# A nanobody against a HEPN domain protein

The starting design is a nanobody (VHH) that sits against a mostly helical surface of its target, a HEPN domain-containing protein from an unclassified Nitrospirota bacterium. All structures and changes in binding described here are predictions, not measurements.

Target sequence: MESKARDNMNAAQLLTINGLYDSSASRAYYAAYLAAWYHLSNIGIQPGHKTQKGCYYWRHDLFPELLCDEYKLVGPFQMEKFELLYSRRIKADYYIDRVEKEEAANSIQLASDFVLFFLDNKGNPE

Starting nanobody: QVQLQESGGGLVQAGGSLRLSCAASGSISSSYSFGWYRQAPGKEREFVAGILSSGATVYADSVKGRFTISRDNDTVYLQMNSLKPEDTAVYYCAAYRFSSRTYAIVEAYWGQGTQVTVSS

This is the structural model for those sequences.
């Protein structure tokens, strides 16, 4: 999970410099998602939902609220930033509306902050 | 400091296949990522495919499902299947490295290119 989160960050940067802003925003979201999942796994917390193939995952629509309200790992402002990453991934993957250059750049910055926070803070008590 | 040499270009009929190679030499390491780009006459250079140092791959939508990027040590390949006349271009190999702190590209190198021509 840790290496996959960093891979998604590198992919997001590569995609943005090449003008592929939708794909970049999607990769940035997954970087933050996997970093948070890695952190939860390190403190003994596992997802309760399964894919059709039986693989466990965190529900994307609930995850920011879970990180903030359930597990108290982030504050409300960080929860809003995580929700923005998710909404841009949804826009990128499912809507006709395009992610703008500035939006993709912002998603990379937000995701970088989450990756730093979650990958560098093993077992953070705060 | 890093030298890249493309090979494997040529003339091929539509629907055919080609395999491009990019030999990297010099101060290359396992931390480098690679990409293939192309430039058709009168057009800007465009991204085709990338392979990260981890082996993870990224593709432009126009080639997804037809092209496969791969790496064996310091050689990078682009397997191009189901070729179309629109794939006609000079193909360039690139090598780059990402900052582990900022994720910005901190080094980039380019090959001289190899011509691919797809005839109808």
């Amino acid at each position: 999970m840790e290496s996959k989160a960093r891979d998604n960050m590198n992919a997001a940067q590569l995609l943005t410099i090449n003008g592929l802003y939708d794909s970049s925003a999607s990769r940035a979201y997954y970087a933050a998602y996997l970093a948070a999942w890695y952190h939860l796994s390190n403190i003994g917390i596992q997802p309760g939902h399964k894919t059709q193939k039986g693989c466990y995952y965190w529900r994307h629509d609930l995850f920011p609220e879970l990180l903030c309200d359930e597990y108290k790992l982030v504050g409300p402002f960080q929860m809003e930033k995580f929700e923005l990453l998710y909404s841009r991934r949804i826009k990128a993957d499912y809507y006709i509306d395009r992610v703008e250059k500035e939006e993709a750049a912002n998603s990379i910055q937000l995701a970088s902050d989450f990756v730093l926070f979650f990958l560098d803070n093993k077992g953070n008590p705060e | 400091q890093v030298q890249l040499q493309e090979s494997g270009g040529g003339l091929v009929q539509a629907g055919g296949s080609l395999r491009l190679s990019c030999a990297a030499s010099g101060s290359i390491s396992s931390s480098y990522s690679f990409g293939w780009y192309r430039q058709a006459p009168g057009k800007e250079r465009e991204f085709v495919a990338g392979i990260l140092s981890s082996g993870a791959t990224v593709y432009a939508d126009s080639v997804k499902g037809r092209f496969t990027i791969s790496r064996d040590n310091d050689t990078v390949y682009l397997q191009m299947n189901s070729l179309k006349p629109e794939d006609t271009a000079v193909y360039y190999c690139a090598a780059y490295r990402f900052s582990s702190r900022t994720y910005a590209i901190v080094e980039a190198y380019w090959g001289q290119g190899t011509q691919v021509t797809v005839s109808s």

Residues are numbered sequentially along each chain, not by an antibody scheme. In the nanobody's CDR2 loop, L52 rests against target D7, N10 and A11, S54 hydrogen-bonds to D7, and V58 touches L15. In CDR3, Y96 meets target L14, F98 lies against N10 and Q13, and I105 touches I17, while Y103 reaches R6, M9 and S112. In the framework, Y37 hydrogen-bonds to target N18, and F47 covers L14, N18 and L20.

Each mutant carries one substitution and is compared with the reference, meaning the best design so far.

## CDR3 along the target helices

What does Y103Q do to a site where the nanobody's tyrosine hydrogen-bonds to target R6 and leans on M9 and S112? Predicted binding is much weaker. The mutant cannot be placed reliably on the target, so its contacts are unknown. Glutamine can still form hydrogen bonds, but probably cannot replace the ring's broad surface.

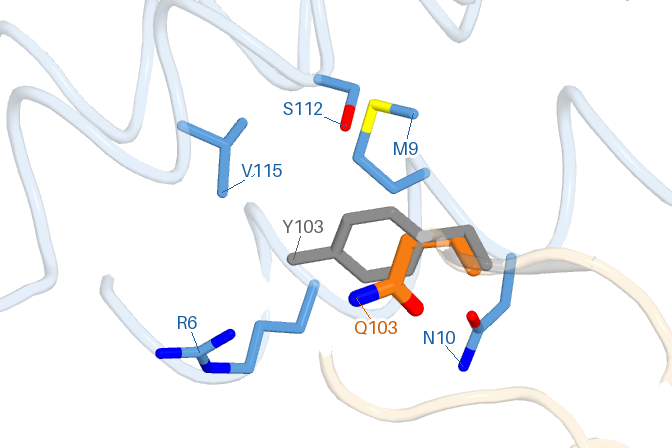
Y103Q, with the old side chain in gray, the new one in orange, and target R6, M9, N10, S112 and V115 in blue. Only one of the repeated predictions is pictured each time, with dashes for its possible hydrogen bonds; a bond that most other predictions lack is treated as absent in the text.

How does F98I fare, given that the nanobody's phenylalanine lies against target N10 and Q13? The substitution is predicted to impair binding. No dependable arrangement of the complex emerges, though a branched side chain may cover these amide-bearing residues less well than a flat ring.

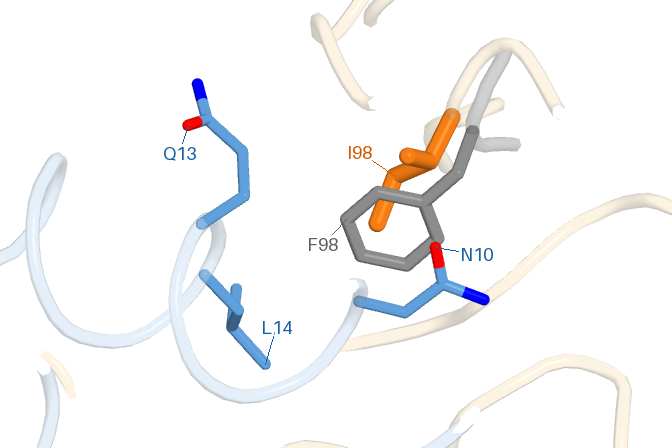
F98I beside target N10, Q13 and L14.

What about F98Y, which adds a hydroxyl to that same ring beside target N10 and Q13? Predicted affinity is far lower. The mutant's position is uncertain, but aromatic character alone seems insufficient. The hydroxyl may lack either room or a hydrogen-bond partner.

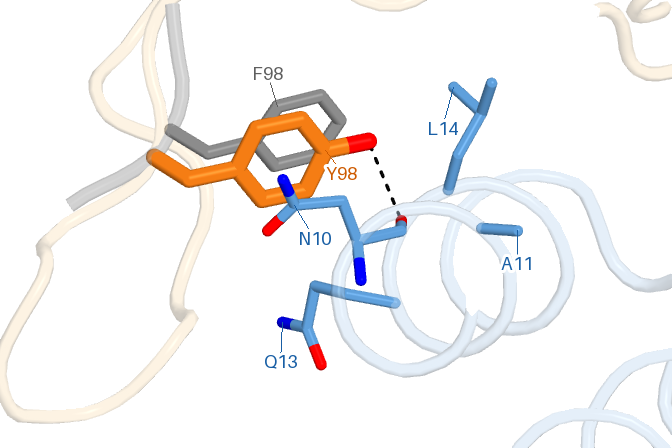
F98Y with target N10, A11, Q13 and L14.

What happens when Y96L replaces the tyrosine resting on target L14? The calculation disfavors it and gives no trustworthy picture of the new contacts. Leucine is a reasonable partner for another leucine, but here it may be too short to fill the tyrosine's space.

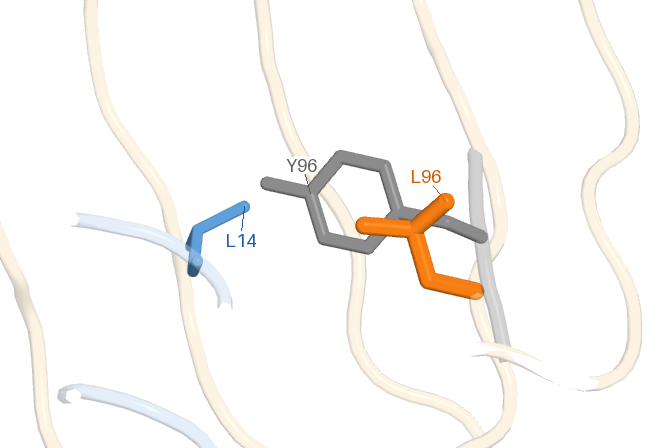
Y96L next to target L14.

## CDR2 and the surface around target D7 and N10

The nanobody's S54 hydrogen-bonds to target D7, so what follows from S54N? It is predicted to diminish binding sharply, and the starting design remains the reference. The bound geometry is unresolved. Asparagine can also donate a hydrogen bond, so its extra bulk in this turn is a plausible cause.

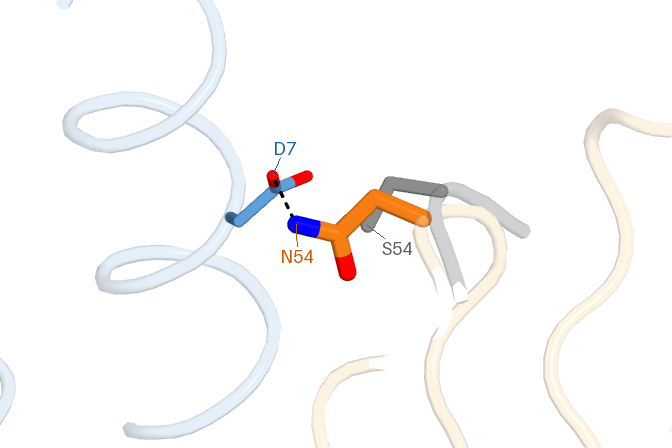
S54N near target D7.

What does L52F do where the leucine contacts target D7, N10 and A11? Predicted binding is stronger, and this mutant becomes the reference. F52 keeps those contacts and also reaches target L14. Nearby, the nanobody's S53 and the backbone of S54 gain hydrogen bonds to D7, although its F98 loses touch with Q13. The larger ring probably fills the space over the small A11 more fully and helps seat the loop.

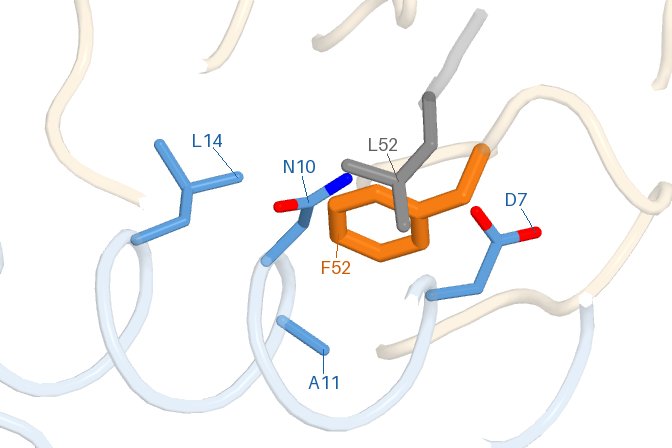
L52F among target D7, N10, A11 and L14.

With the nanobody's F98 now resting only on target N10, how does F98L compare? It is strongly disfavored by the calculation. No reliable complex is available to inspect, but the result again suggests a need for phenylalanine's particular shape. A residue with few contacts is not necessarily dispensable.

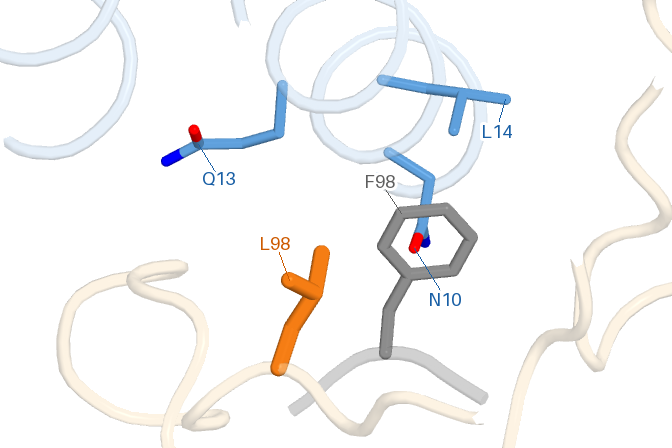
F98L alongside target N10, Q13 and L14.

What is the effect of V58P, at a valine that touches target L15? Predicted binding is far weaker. Proline still touches L15, and the nanobody's D61 gains a salt bridge to target R98. However, F52 loses its contact with target D7, Y103 its hydrogen bond to R6, and I105 its contact with I17. Proline restricts the backbone and lacks an amide hydrogen, so it may distort the strand and shift the whole binder.

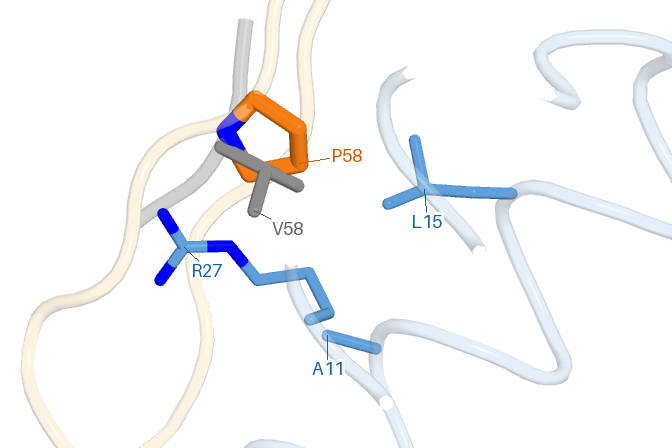
V58P with target A11, L15 and R27.

How does S53N affect a design whose S53 now hydrogen-bonds to target D7? Predicted affinity is essentially unchanged, and the reference keeps serine. The asparagine only grazes D7, which suggests that this particular hydrogen bond contributes little.

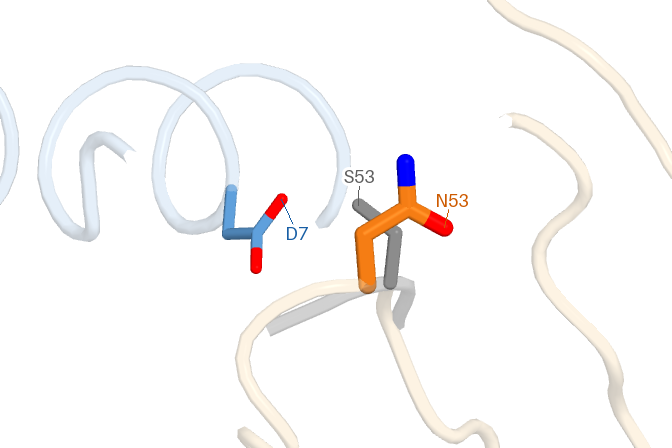
S53N beside target D7.

What if S54G removes the side chain of a serine that presses against target D7 and hydrogen-bonds to it through both hydroxyl and backbone? The substitution is predicted to improve binding and joins L52F in the reference. G54 keeps the backbone bond, the backbones of the nanobody's G55 and A56 add their own, and A56 settles against D7. The bond from S53 is lost. Glycine probably lets the turn curl around the carboxylate, which fits the idea that asparagine is too bulky here.

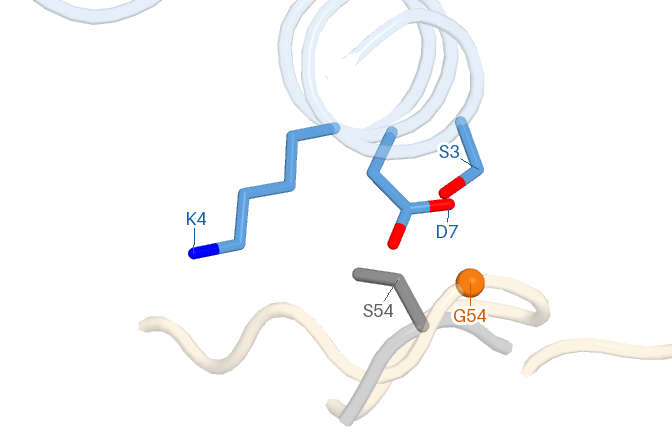
S54G near target S3, K4 and D7.

## The aromatic contacts and their neighbors

In the current reference, Y103 lies against target M9 and S112, without its earlier hydrogen bond to R6. What comes of Y103F? It is predicted to boost binding and is carried forward. F103 keeps both contacts and adds target V115 and L116, while the backbone of the nanobody's S100 hydrogen-bonds to R6. Without its hydroxyl, the ring can probably sit more snugly in this largely hydrophobic patch.

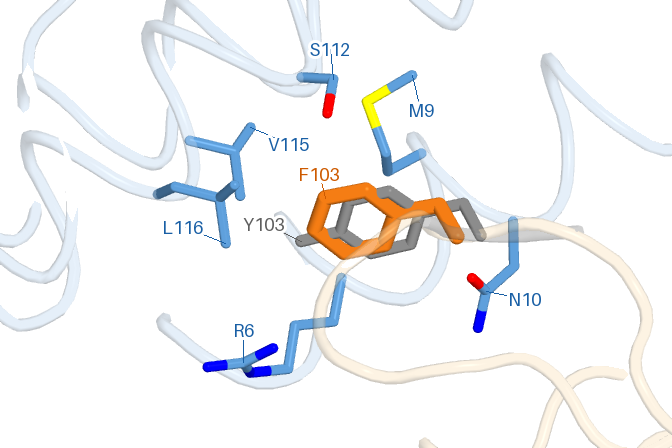
Y103F among target R6, M9, N10, S112, V115 and L116.

What does A104T change at an alanine that only brushes target Q13? Predicted binding is about the same, so the reference stands. Threonine makes similarly slight contact with Q13, and the nanobody's I105 loses its contact with I17. Position 104 seems too peripheral for this substitution to matter much.

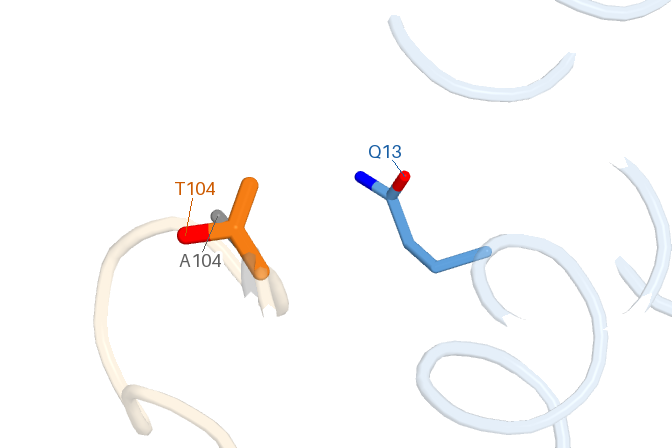
A104T next to target Q13.

How does F52N fare where the ring spans target D7, N10, A11 and L14? Predicted affinity is much lower. The mutant has no well-defined placement on the target. A small polar side chain presumably gives up the nonpolar coverage that leucine supplies and phenylalanine extends.

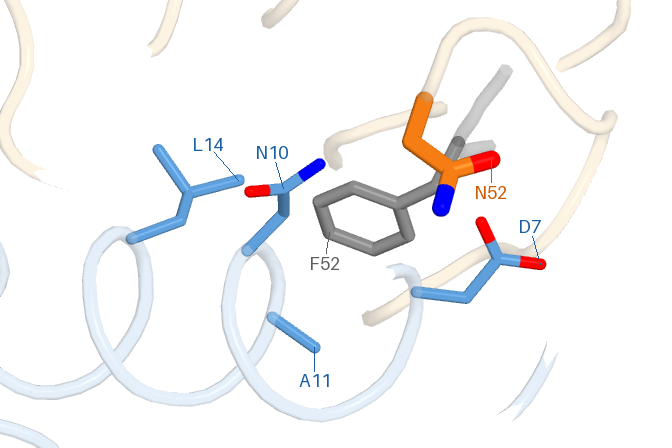
F52N with target D7, N10, A11 and L14.

What happens when F98D puts a carboxylate in place of the ring lying on target N10? It is predicted to impair binding severely. Its contacts cannot be assigned with confidence, but aspartate lacks the ring's surface, and its charge would probably be costly to shield from water.

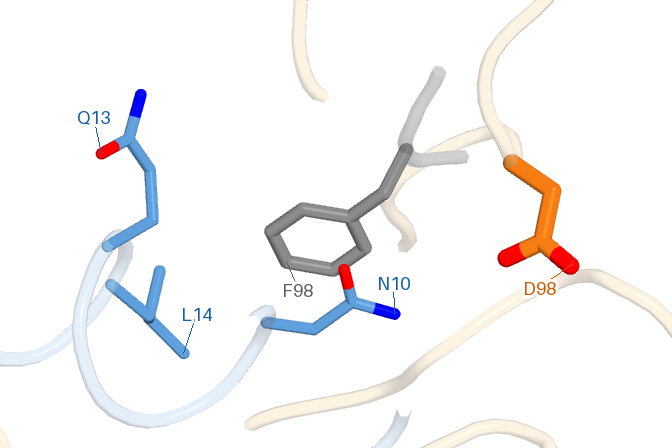
F98D laid onto the earlier design's pose, with target N10, Q13 and L14.

What does F103L do where the ring meets target M9, S112, V115 and L116? Predicted binding is weaker, and phenylalanine stays. Leucine touches the same residues and adds a backbone hydrogen bond to target Q13, but the nanobody's I105 loses I17. Touching the same partners need not mean fitting them equally well, and the ring probably fills the patch more completely.

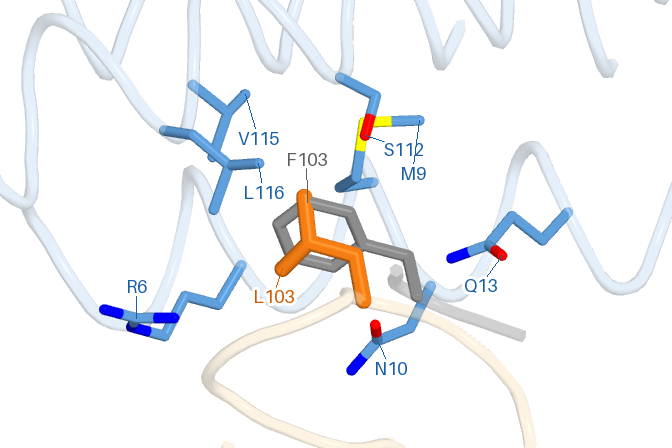
F103L among target R6, M9, N10, Q13, S112, V115 and L116.

## The whole interface

The best design carries L52F, S54G and Y103F. Its predicted binding is far stronger than that of the starting nanobody, and its interface is modelled with confidence.

Final nanobody: QVQLQESGGGLVQAGGSLRLSCAASGSISSSYSFGWYRQAPGKEREFVAGIFSGGATVYADSVKGRFTISRDNDTVYLQMNSLKPEDTAVYYCAAYRFSSRTFAIVEAYWGQGTQVTVSS

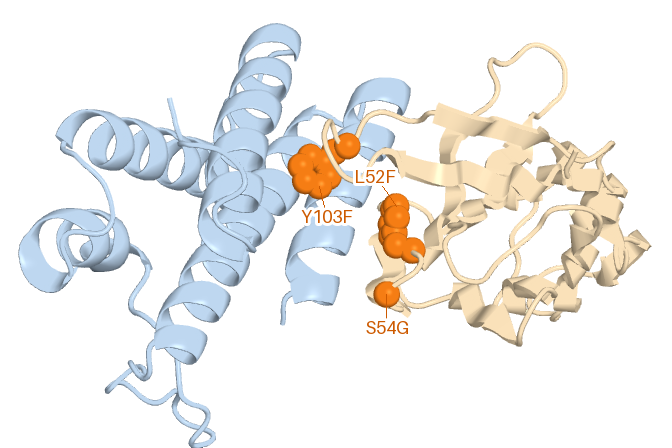
The final complex, with the target in pale blue, the nanobody in pale orange, and the side chains that differ from the start as orange spheres.

Against this target, the predictions favor phenylalanine at three nanobody positions: 52 across target D7, N10, A11 and L14; 98 against N10; and 103 in the patch formed by M9, S112, V115 and L116. They also favor glycine at 54, with the backbone of binder residues 54 to 56 holding target D7. The nanobody's Y96 is preferred to leucine against target L14. Its Y37, F47 and I105 complete the interface around target L15, I17, N18 and L20, although no substitution tests them.

The calculations argue against smaller polar side chains at binder positions 52, 98 and 103, and against aliphatic replacements or a ring hydroxyl at 98 and 103. Asparagine at 54 and proline at 58 are also disfavored, while the substitutions tried at 53 and 104 make little difference. Overall, the predictions favor closely fitted nonpolar rings on the helices and a compact turn that offers its backbone to the target's aspartate.